The starting design is an antibody Fv that does not settle into any reliable modelled position on its target, a DUF4926 domain-containing protein from Streptomycetaceae. All structures and outcomes here come from computational prediction of the interface, and none has been confirmed by experiment.

Target sequence: MEIGTKVRAITALGGGLRQEVPENAEGWVVAKLFGGDIEVAFTLPGLLGGTRTVNVPVDPIHVAPL

Starting Fv: VH: QITLKESGPTLVKPTQTLTLTCTVSGFSLTRDKVNWIRQPPGKALEWLGVISSSGEANYNAAFMSRLTITKDNSKNQVVLTMNNMDPVDTATYYCARGSSNPYEYPVDYWGQGTLVTVSS VL: DIQMTQSPSSLSASVGDRVTITCKASQDIDIYLAWYQQKPGKAPKLLIYDTITRYTGVPDRFSGSGYGTDFTFTISSLQPEDIATYFCQQDLNSRLTFGQGTKLEIK

This is the structural model for those sequences.
Amino acid sequence: MEIGTKVRAITALGGGLRQEVPENAEGWVVAKLFGGDIEVAFTLPGLLGGTRTVNVPVDPIHVAPL
Amino acid sequence: QITLKESGPTLVKPTQTLTLTCTVSGFSLTRDKVNWIRQPPGKALEWLGVISSSGEANYNAAFMSRLTITKDNSKNQVVLTMNNMDPVDTATYYCARGSSNPYEYPVDYWGQGTLVTVSS
Amino acid sequence: DIQMTQSPSSLSASVGDRVTITCKASQDIDIYLAWYQQKPGKAPKLLIYDTITRYTGVPDRFSGSGYGTDFTFTISSLQPEDIATYFCQQDLNSRLTFGQGTKLEIK
Repeated sequence: MEIGTKVRAITALGGGLRQEVPENAEGWVVAKLFGGDIEVAFTLPGLLGGTRTVNVPVDPIHVAPL
Repeated sequence: QITLKESGPTLVKPTQTLTLTCTVSGFSLTRDKVNWIRQPPGKALEWLGVISSSGEANYNAAFMSRLTITKDNSKNQVVLTMNNMDPVDTATYYCARGSSNPYEYPVDYWGQGTLVTVSS
Repeated sequence: DIQMTQSPSSLSASVGDRVTITCKASQDIDIYLAWYQQKPGKAPKLLIYDTITRYTGVPDRFSGSGYGTDFTFTISSLQPEDIATYFCQQDLNSRLTFGQGTKLEIK
């Protein structure tokens, strides 16, 4: 999966201490990580409206290209 | 019940190629990663590389010129090939699951390990 | 590569003691740190991941703390079966690197 690819989370991600990302959240690949993982910048709802971007490492099997 | 088991030769000569097979059970190679990690006698663990759920392999830079990791999802097997073995490569070799559970991300299950001795 | 440095390299303590082991990363690894127990001749066992989360079946006496580059592993009350080598491991980028280990013995 190449840098810049638009993706959608196909399952909820994170939990515990990890940054939570809901199912169907959209983002784009910002980096390839060593070991086959990717870093994705997800666009999430902001706490008081608007949006916020969170960067998280994910296994590519948990996202789908758009 | 999740298991991993390393198999292959326990003695190789210098310059020979080592081939080790990791046979897994209780999880799918299409979901989870498998790492290869070695431990020289009395020394720290050394990560060799990983094969991802999609079949992409990534290697420790120190070994990448002589290391290949492949898998066969239908046979539940991951294969480590390491060329040009040297006595310093004497170690216990482990395969270990890297869970791709979106709520957990540890290396959680290890094989029992196999000692590989490289000696003339 | 992200270097992981543990201290102490060895430790001797009595049953019931509180034991503390530290691990320092050469760069910020956020929360992506795990602790393992390895008994002689055995494969490592995962105890703690994501800095503080106990793996399934791990007793409450094992705990972790830290963030960024400085991490601590604690056994609140040492038991005889806790004789082992303990090591940290980072997985920030799935390029696993391990601390050199801390050998724990009972006095």

Binder residues are labelled HC for the heavy chain or LC for the light chain, and are numbered sequentially along each chain. Each candidate makes one substitution in the parent sequence, meaning the best design so far, and is compared with it.

HC P102Y, in CDR-H3, leaves predicted affinity about the same. Replacing proline with tyrosine frees the backbone and adds an aromatic ring, but neither version has a dependable pose from which to read contacts. The starting design remains the parent sequence.

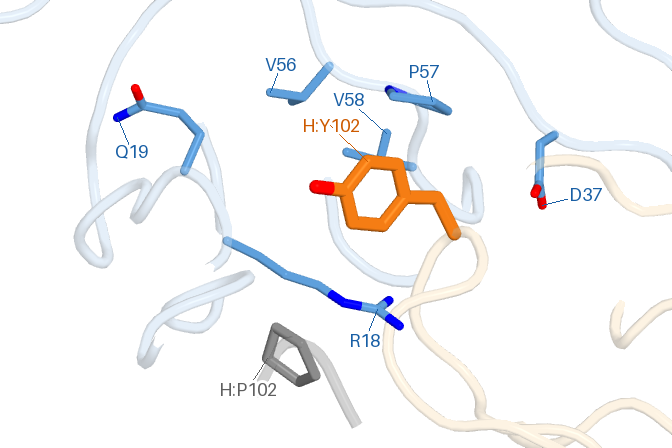
HC P102Y near target R18, Q19, D37 and V56 to V58, with the earlier binder laid onto the new pose, the old side chain gray, the new one orange and target residues blue. In every panel, a dashed line is a polar contact in that particular model; the description keeps to bonds found in a majority of the models.

HC N58Y, in CDR-H2, outperforms the parent sequence in silico by a wide margin. The Fv now takes a defined position, with the tyrosine lying against target F34, G35 and G36. Glycines leave their backbone accessible, and next to a phenylalanine they offer a surface that suits a broad, flat ring. That fit probably anchors the complex. The substitution is carried forward.

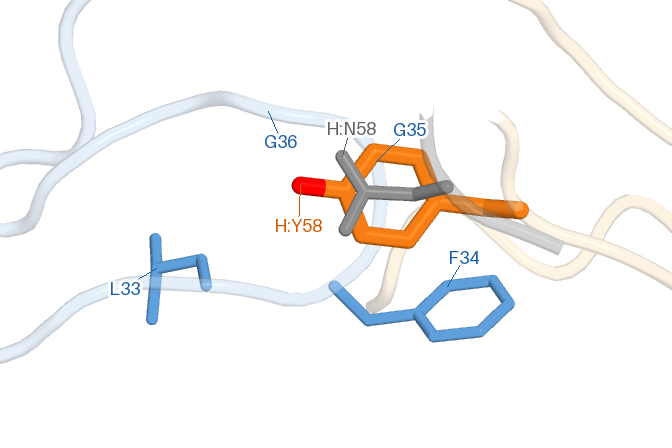
HC N58Y beside target L33, F34, G35 and G36.

With LC S94A, in CDR-L3, the prediction is essentially unchanged. Serine rests against target F34 and hydrogen bonds to its backbone, while alanine keeps only the packing. The hydrogen bond from HC K33 to the backbone of target G35 also disappears, so both bonds seem dispensable in this setting. The parent sequence keeps its serine.

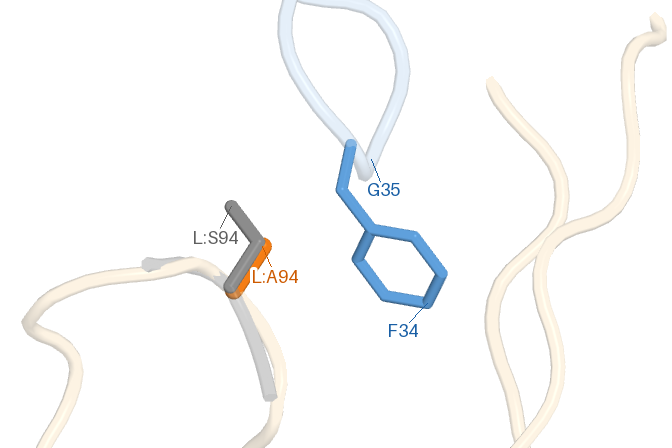
LC S94A with target F34 and G35.

Predicted affinity falls sharply with LC R95L, the next position in CDR-L3. Both arginine and leucine contact target F34. Elsewhere, HC Y103 gains contact with target L13, HC R31 leaves target I61, and HC K33 and LC S94 lose their hydrogen bonds to the target backbone. Losing those two bonds was tolerated with LC S94A, which suggests that arginine supplies something more, beyond the hydrophobic surface that leucine can offer.

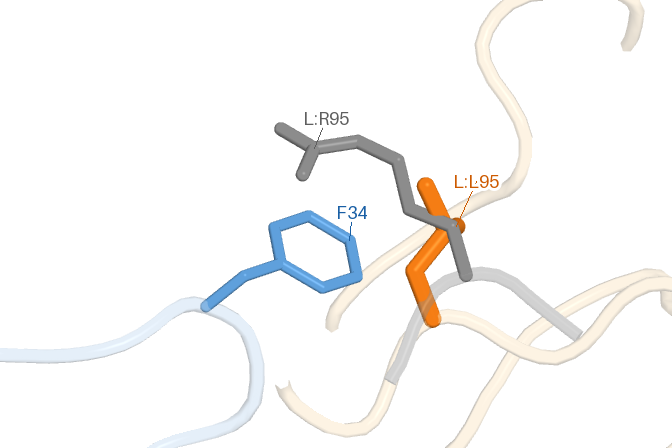
LC R95L next to target F34.

LC D50Q, in CDR-L2, comes out far behind in the prediction. The aspartate sits against target R18 and forms a salt bridge with it. Glutamine, longer and neutral, only grazes the target loop from G15 to R18. HC S100 also loses its hydrogen bond to target D59, and HC P102 its contact with target T11. The missing charge pair is the likeliest cause.

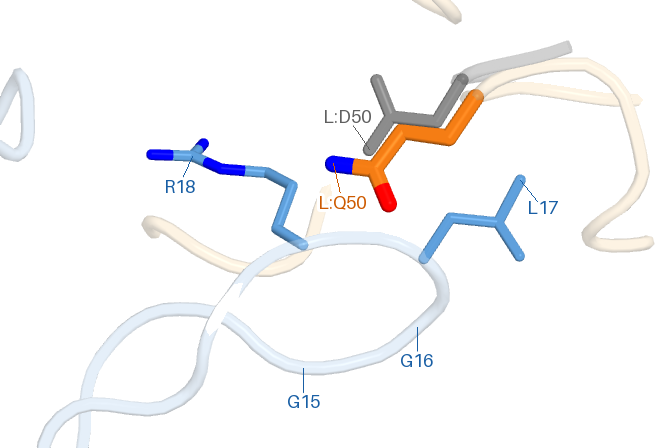
LC D50Q alongside target G15, G16, L17 and R18.

LC R95K underperforms in silico. Lysine preserves the positive charge and the contact with target F34, yet HC P102 loses both its contact with target T11 and a backbone-to-backbone hydrogen bond with target G14. Charge alone appears insufficient, and arginine's flat guanidinium group may help to support the neighbouring loops.

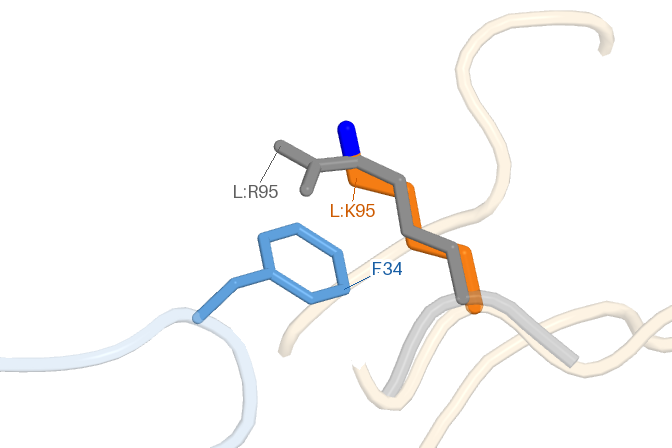
LC R95K with target F34.

LC R95D is predicted to destabilize the complex severely. Aspartate still touches target F34, but the HC K33 bond to the target G35 backbone goes, as do the HC P102 contacts with target T11 and H62. Since all three replacements reach target F34, that contact does not explain their ranking. Lysine costs less than leucine or aspartate, suggesting that both positive charge and the shape of arginine count.

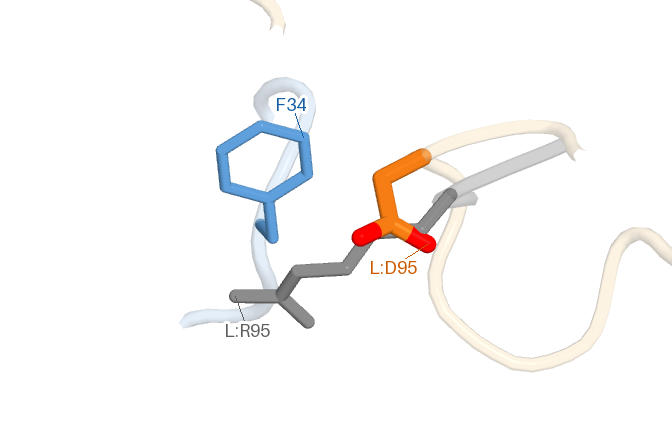
LC R95D beside target F34.

For LC D50N, predicted affinity is much lower. Asparagine is close to aspartate in size and stays against target R18, but cannot form the salt bridge. The HC R31 contact with target I61 and the LC S94 bond to the target F34 backbone are lost too. With two neutral amides of different lengths faring similarly, the negative charge looks like the important feature.

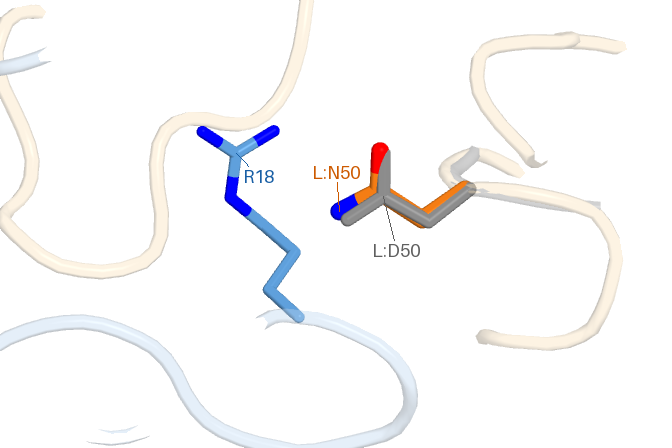
LC D50N and target R18.

LC N93V, in CDR-L3, underperforms heavily in silico. Either residue only brushes target F34, so direct contacts do not account for the result. HC P102 loses its contact with target T11 and its backbone hydrogen bond with target G14. One possibility is that the branched valine disfavours a loop shape that asparagine allows, disturbing the wider interface.

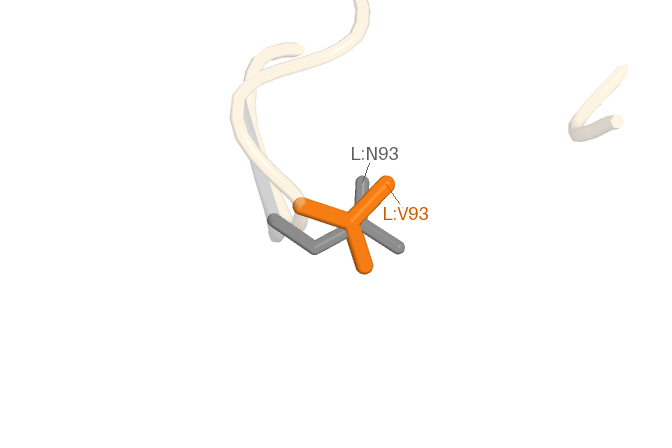
LC N93V, with no target residue close enough to be drawn.

HC E104Y, in CDR-H3, comes out level with the parent sequence in the prediction. Glutamate lies near target D37, another negative charge. Tyrosine removes that pairing but finds no consistent target contact of its own. The repulsion may be mild, or its relief may be offset by something glutamate provides. The substitution is not kept.

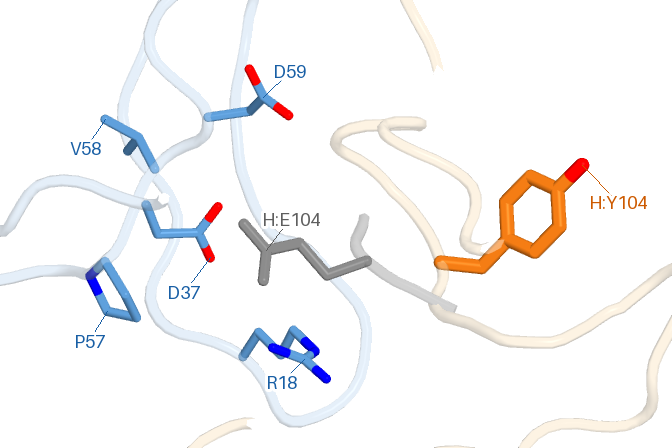
HC E104Y among target R18, D37, P57, V58 and D59.

Predicted affinity falls steeply with HC Y58A. Where tyrosine spans target F34, G35 and G36, alanine reaches only F34, and the hydrogen bonds from HC K33 and LC S94 to this stretch of backbone vanish. Together with the starting asparagine, this suggests that the position needs a side chain broad enough to cover the glycines as well.

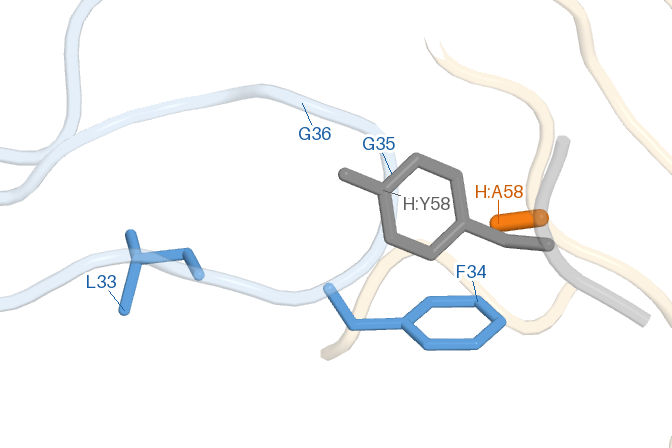
HC Y58A with target L33, F34, G35 and G36.

HC K33N, in CDR-H1, is predicted to destabilize the complex greatly. Lysine forms a salt bridge with target D37 and a hydrogen bond to the backbone of target G35. With the shorter, neutral asparagine, the Fv can no longer be placed reliably. Because the backbone bond was expendable in LC S94A, the salt bridge is probably the more important loss.

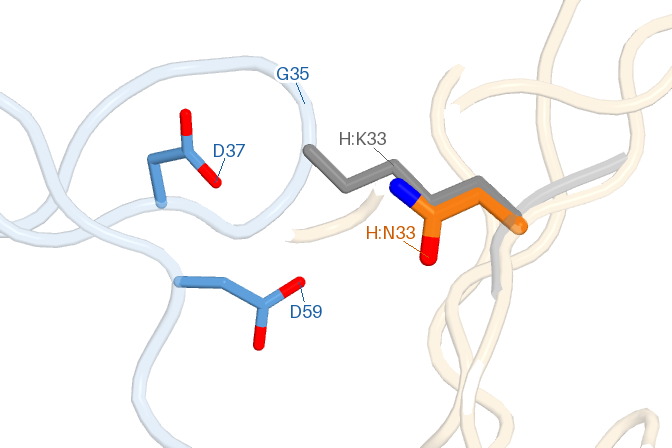
HC K33N laid onto the pose of the parent sequence, with target G35, D37 and D59.

HC S100H, in CDR-H3, comes out behind in the prediction. Serine nestles against target D59 and hydrogen bonds to it, while its backbone bonds to target H62. Histidine trades these for glancing contacts with target R18 and D37, and HC P102 parts from target T11. The ring is likely too bulky for a site that suits a small hydroxyl.

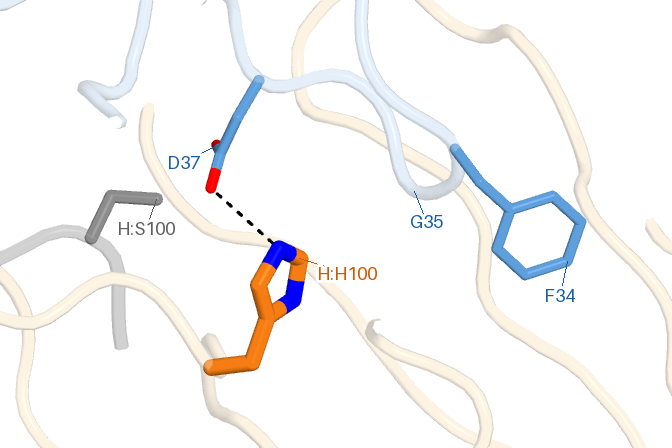
HC S100H near target F34, G35 and D37, with the earlier binder laid onto the new pose.

With LC I52V, in CDR-L2, predicted affinity is lower. Both side chains lean on target L17, and the contact that disappears is elsewhere, the LC S94 bond to the target F34 backbone. That loss alone is a poor explanation, having been tolerated before. Valine is one carbon smaller and may simply cover the leucine less fully.

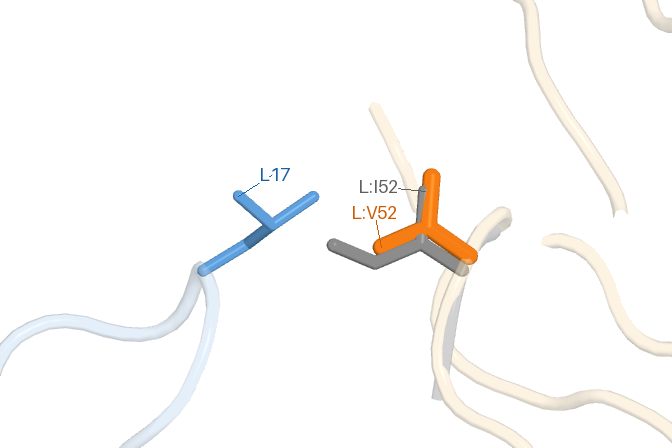
LC I52V next to target L17.

Predicted affinity rises with HC S53T, in CDR-H2. Serine only skims target D59 and I61, whereas threonine sits against both and hydrogen bonds to D59. Its extra methyl group plausibly fills a gap while holding the hydroxyl in a useful orientation. The gain comes even though HC P102 loses contact with target T11, L13 and H62. HC S53T joins HC N58Y in the parent sequence.

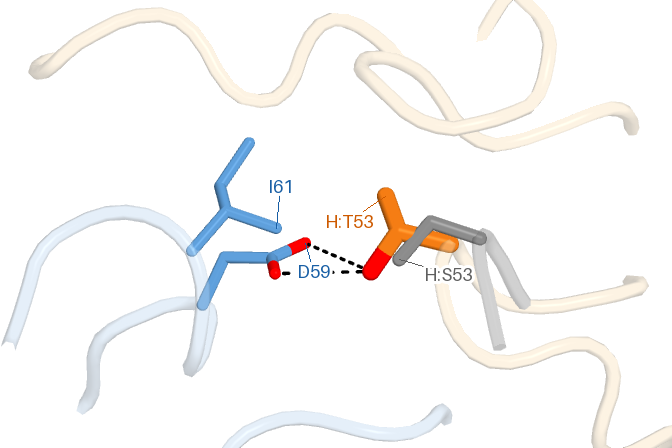
HC S53T with target D59 and I61.

LC S94L underperforms this updated parent sequence in silico. Serine's packing and hydrogen bond at target F34 give way to a leucine contact with target G35. HC K33 loses its bond to that glycine's backbone and gains a salt bridge with target D59. Alanine was tolerated here in the previous parent sequence, so added bulk is a likelier cause than the missing hydroxyl.

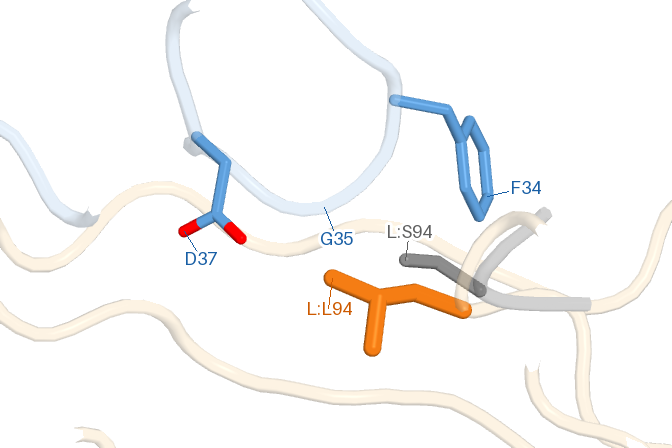
LC S94L near target F34, G35 and D37.

LC Y32K, in CDR-L1, lowers predicted affinity. Tyrosine lies against target R18, a pairing common between aromatic rings and arginine, while lysine brings a second positive charge close to it. HC Y103 gains contact with target L13 and HC E104 is no longer close to target D37, but these changes apparently do not offset the lost ring and the new repulsion.

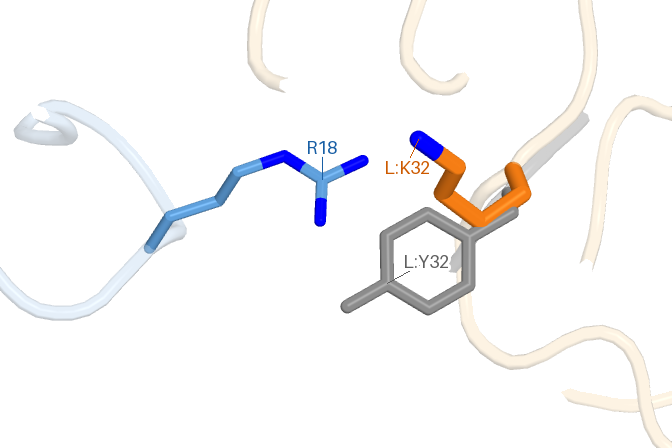
LC Y32K beside target R18.

The best design of the series is HC S53T/N58Y, which comes out far ahead of the start in the prediction and has a confidently modelled interface.

Its sequence is: VH: QITLKESGPTLVKPTQTLTLTCTVSGFSLTRDKVNWIRQPPGKALEWLGVISTSGEAYYNAAFMSRLTITKDNSKNQVVLTMNNMDPVDTATYYCARGSSNPYEYPVDYWGQGTLVTVSS VL: DIQMTQSPSSLSASVGDRVTITCKASQDIDIYLAWYQQKPGKAPKLLIYDTITRYTGVPDRFSGSGYGTDFTFTISSLQPEDIATYFCQQDLNSRLTFGQGTKLEIK

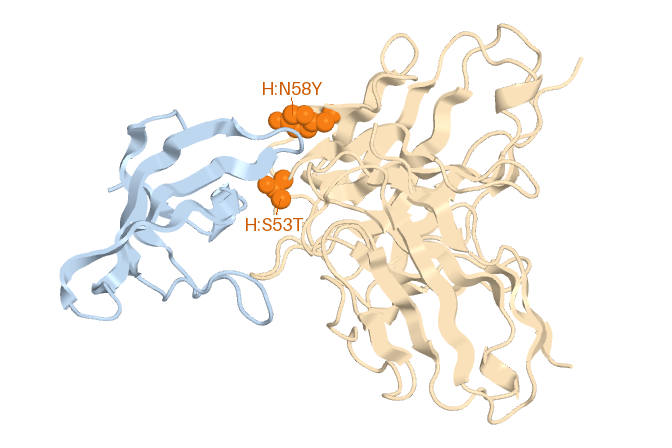
The whole final complex, with the target pale blue, the binder pale orange and the HC S53T/N58Y side chains as orange spheres.

The predictions favor a binder that engages three parts of this target. The stretch from target F34 to D37 calls for a broad aromatic ring such as HC Y58 over the phenylalanine and glycines, and a long positive side chain, HC K33, to pair with the aspartate. Framework residue HC W47, LC R95 and a small residue at LC 94 complete the surroundings of target F34. Along the target loop from G14 to R18, HC Y103 covers G14 and G15, the hydrophobic LC I31 and LC I52 meet L17, and R18 is best served by the negative LC D50 together with the aromatic LC Y32. Around target D59, I61 and H62, compact hydroxyl side chains are favored, namely HC T53 and HC S100, with HC R31 also resting on I61.

The predictions disfavor neutralizing either salt bridge, placing a positive charge beside target R18, shrinking HC Y58 or LC I52, and putting bulky residues at HC 100 or LC 94. They also favor keeping LC N93 and LC R95, whose modelled importance is greater than their direct contacts suggest.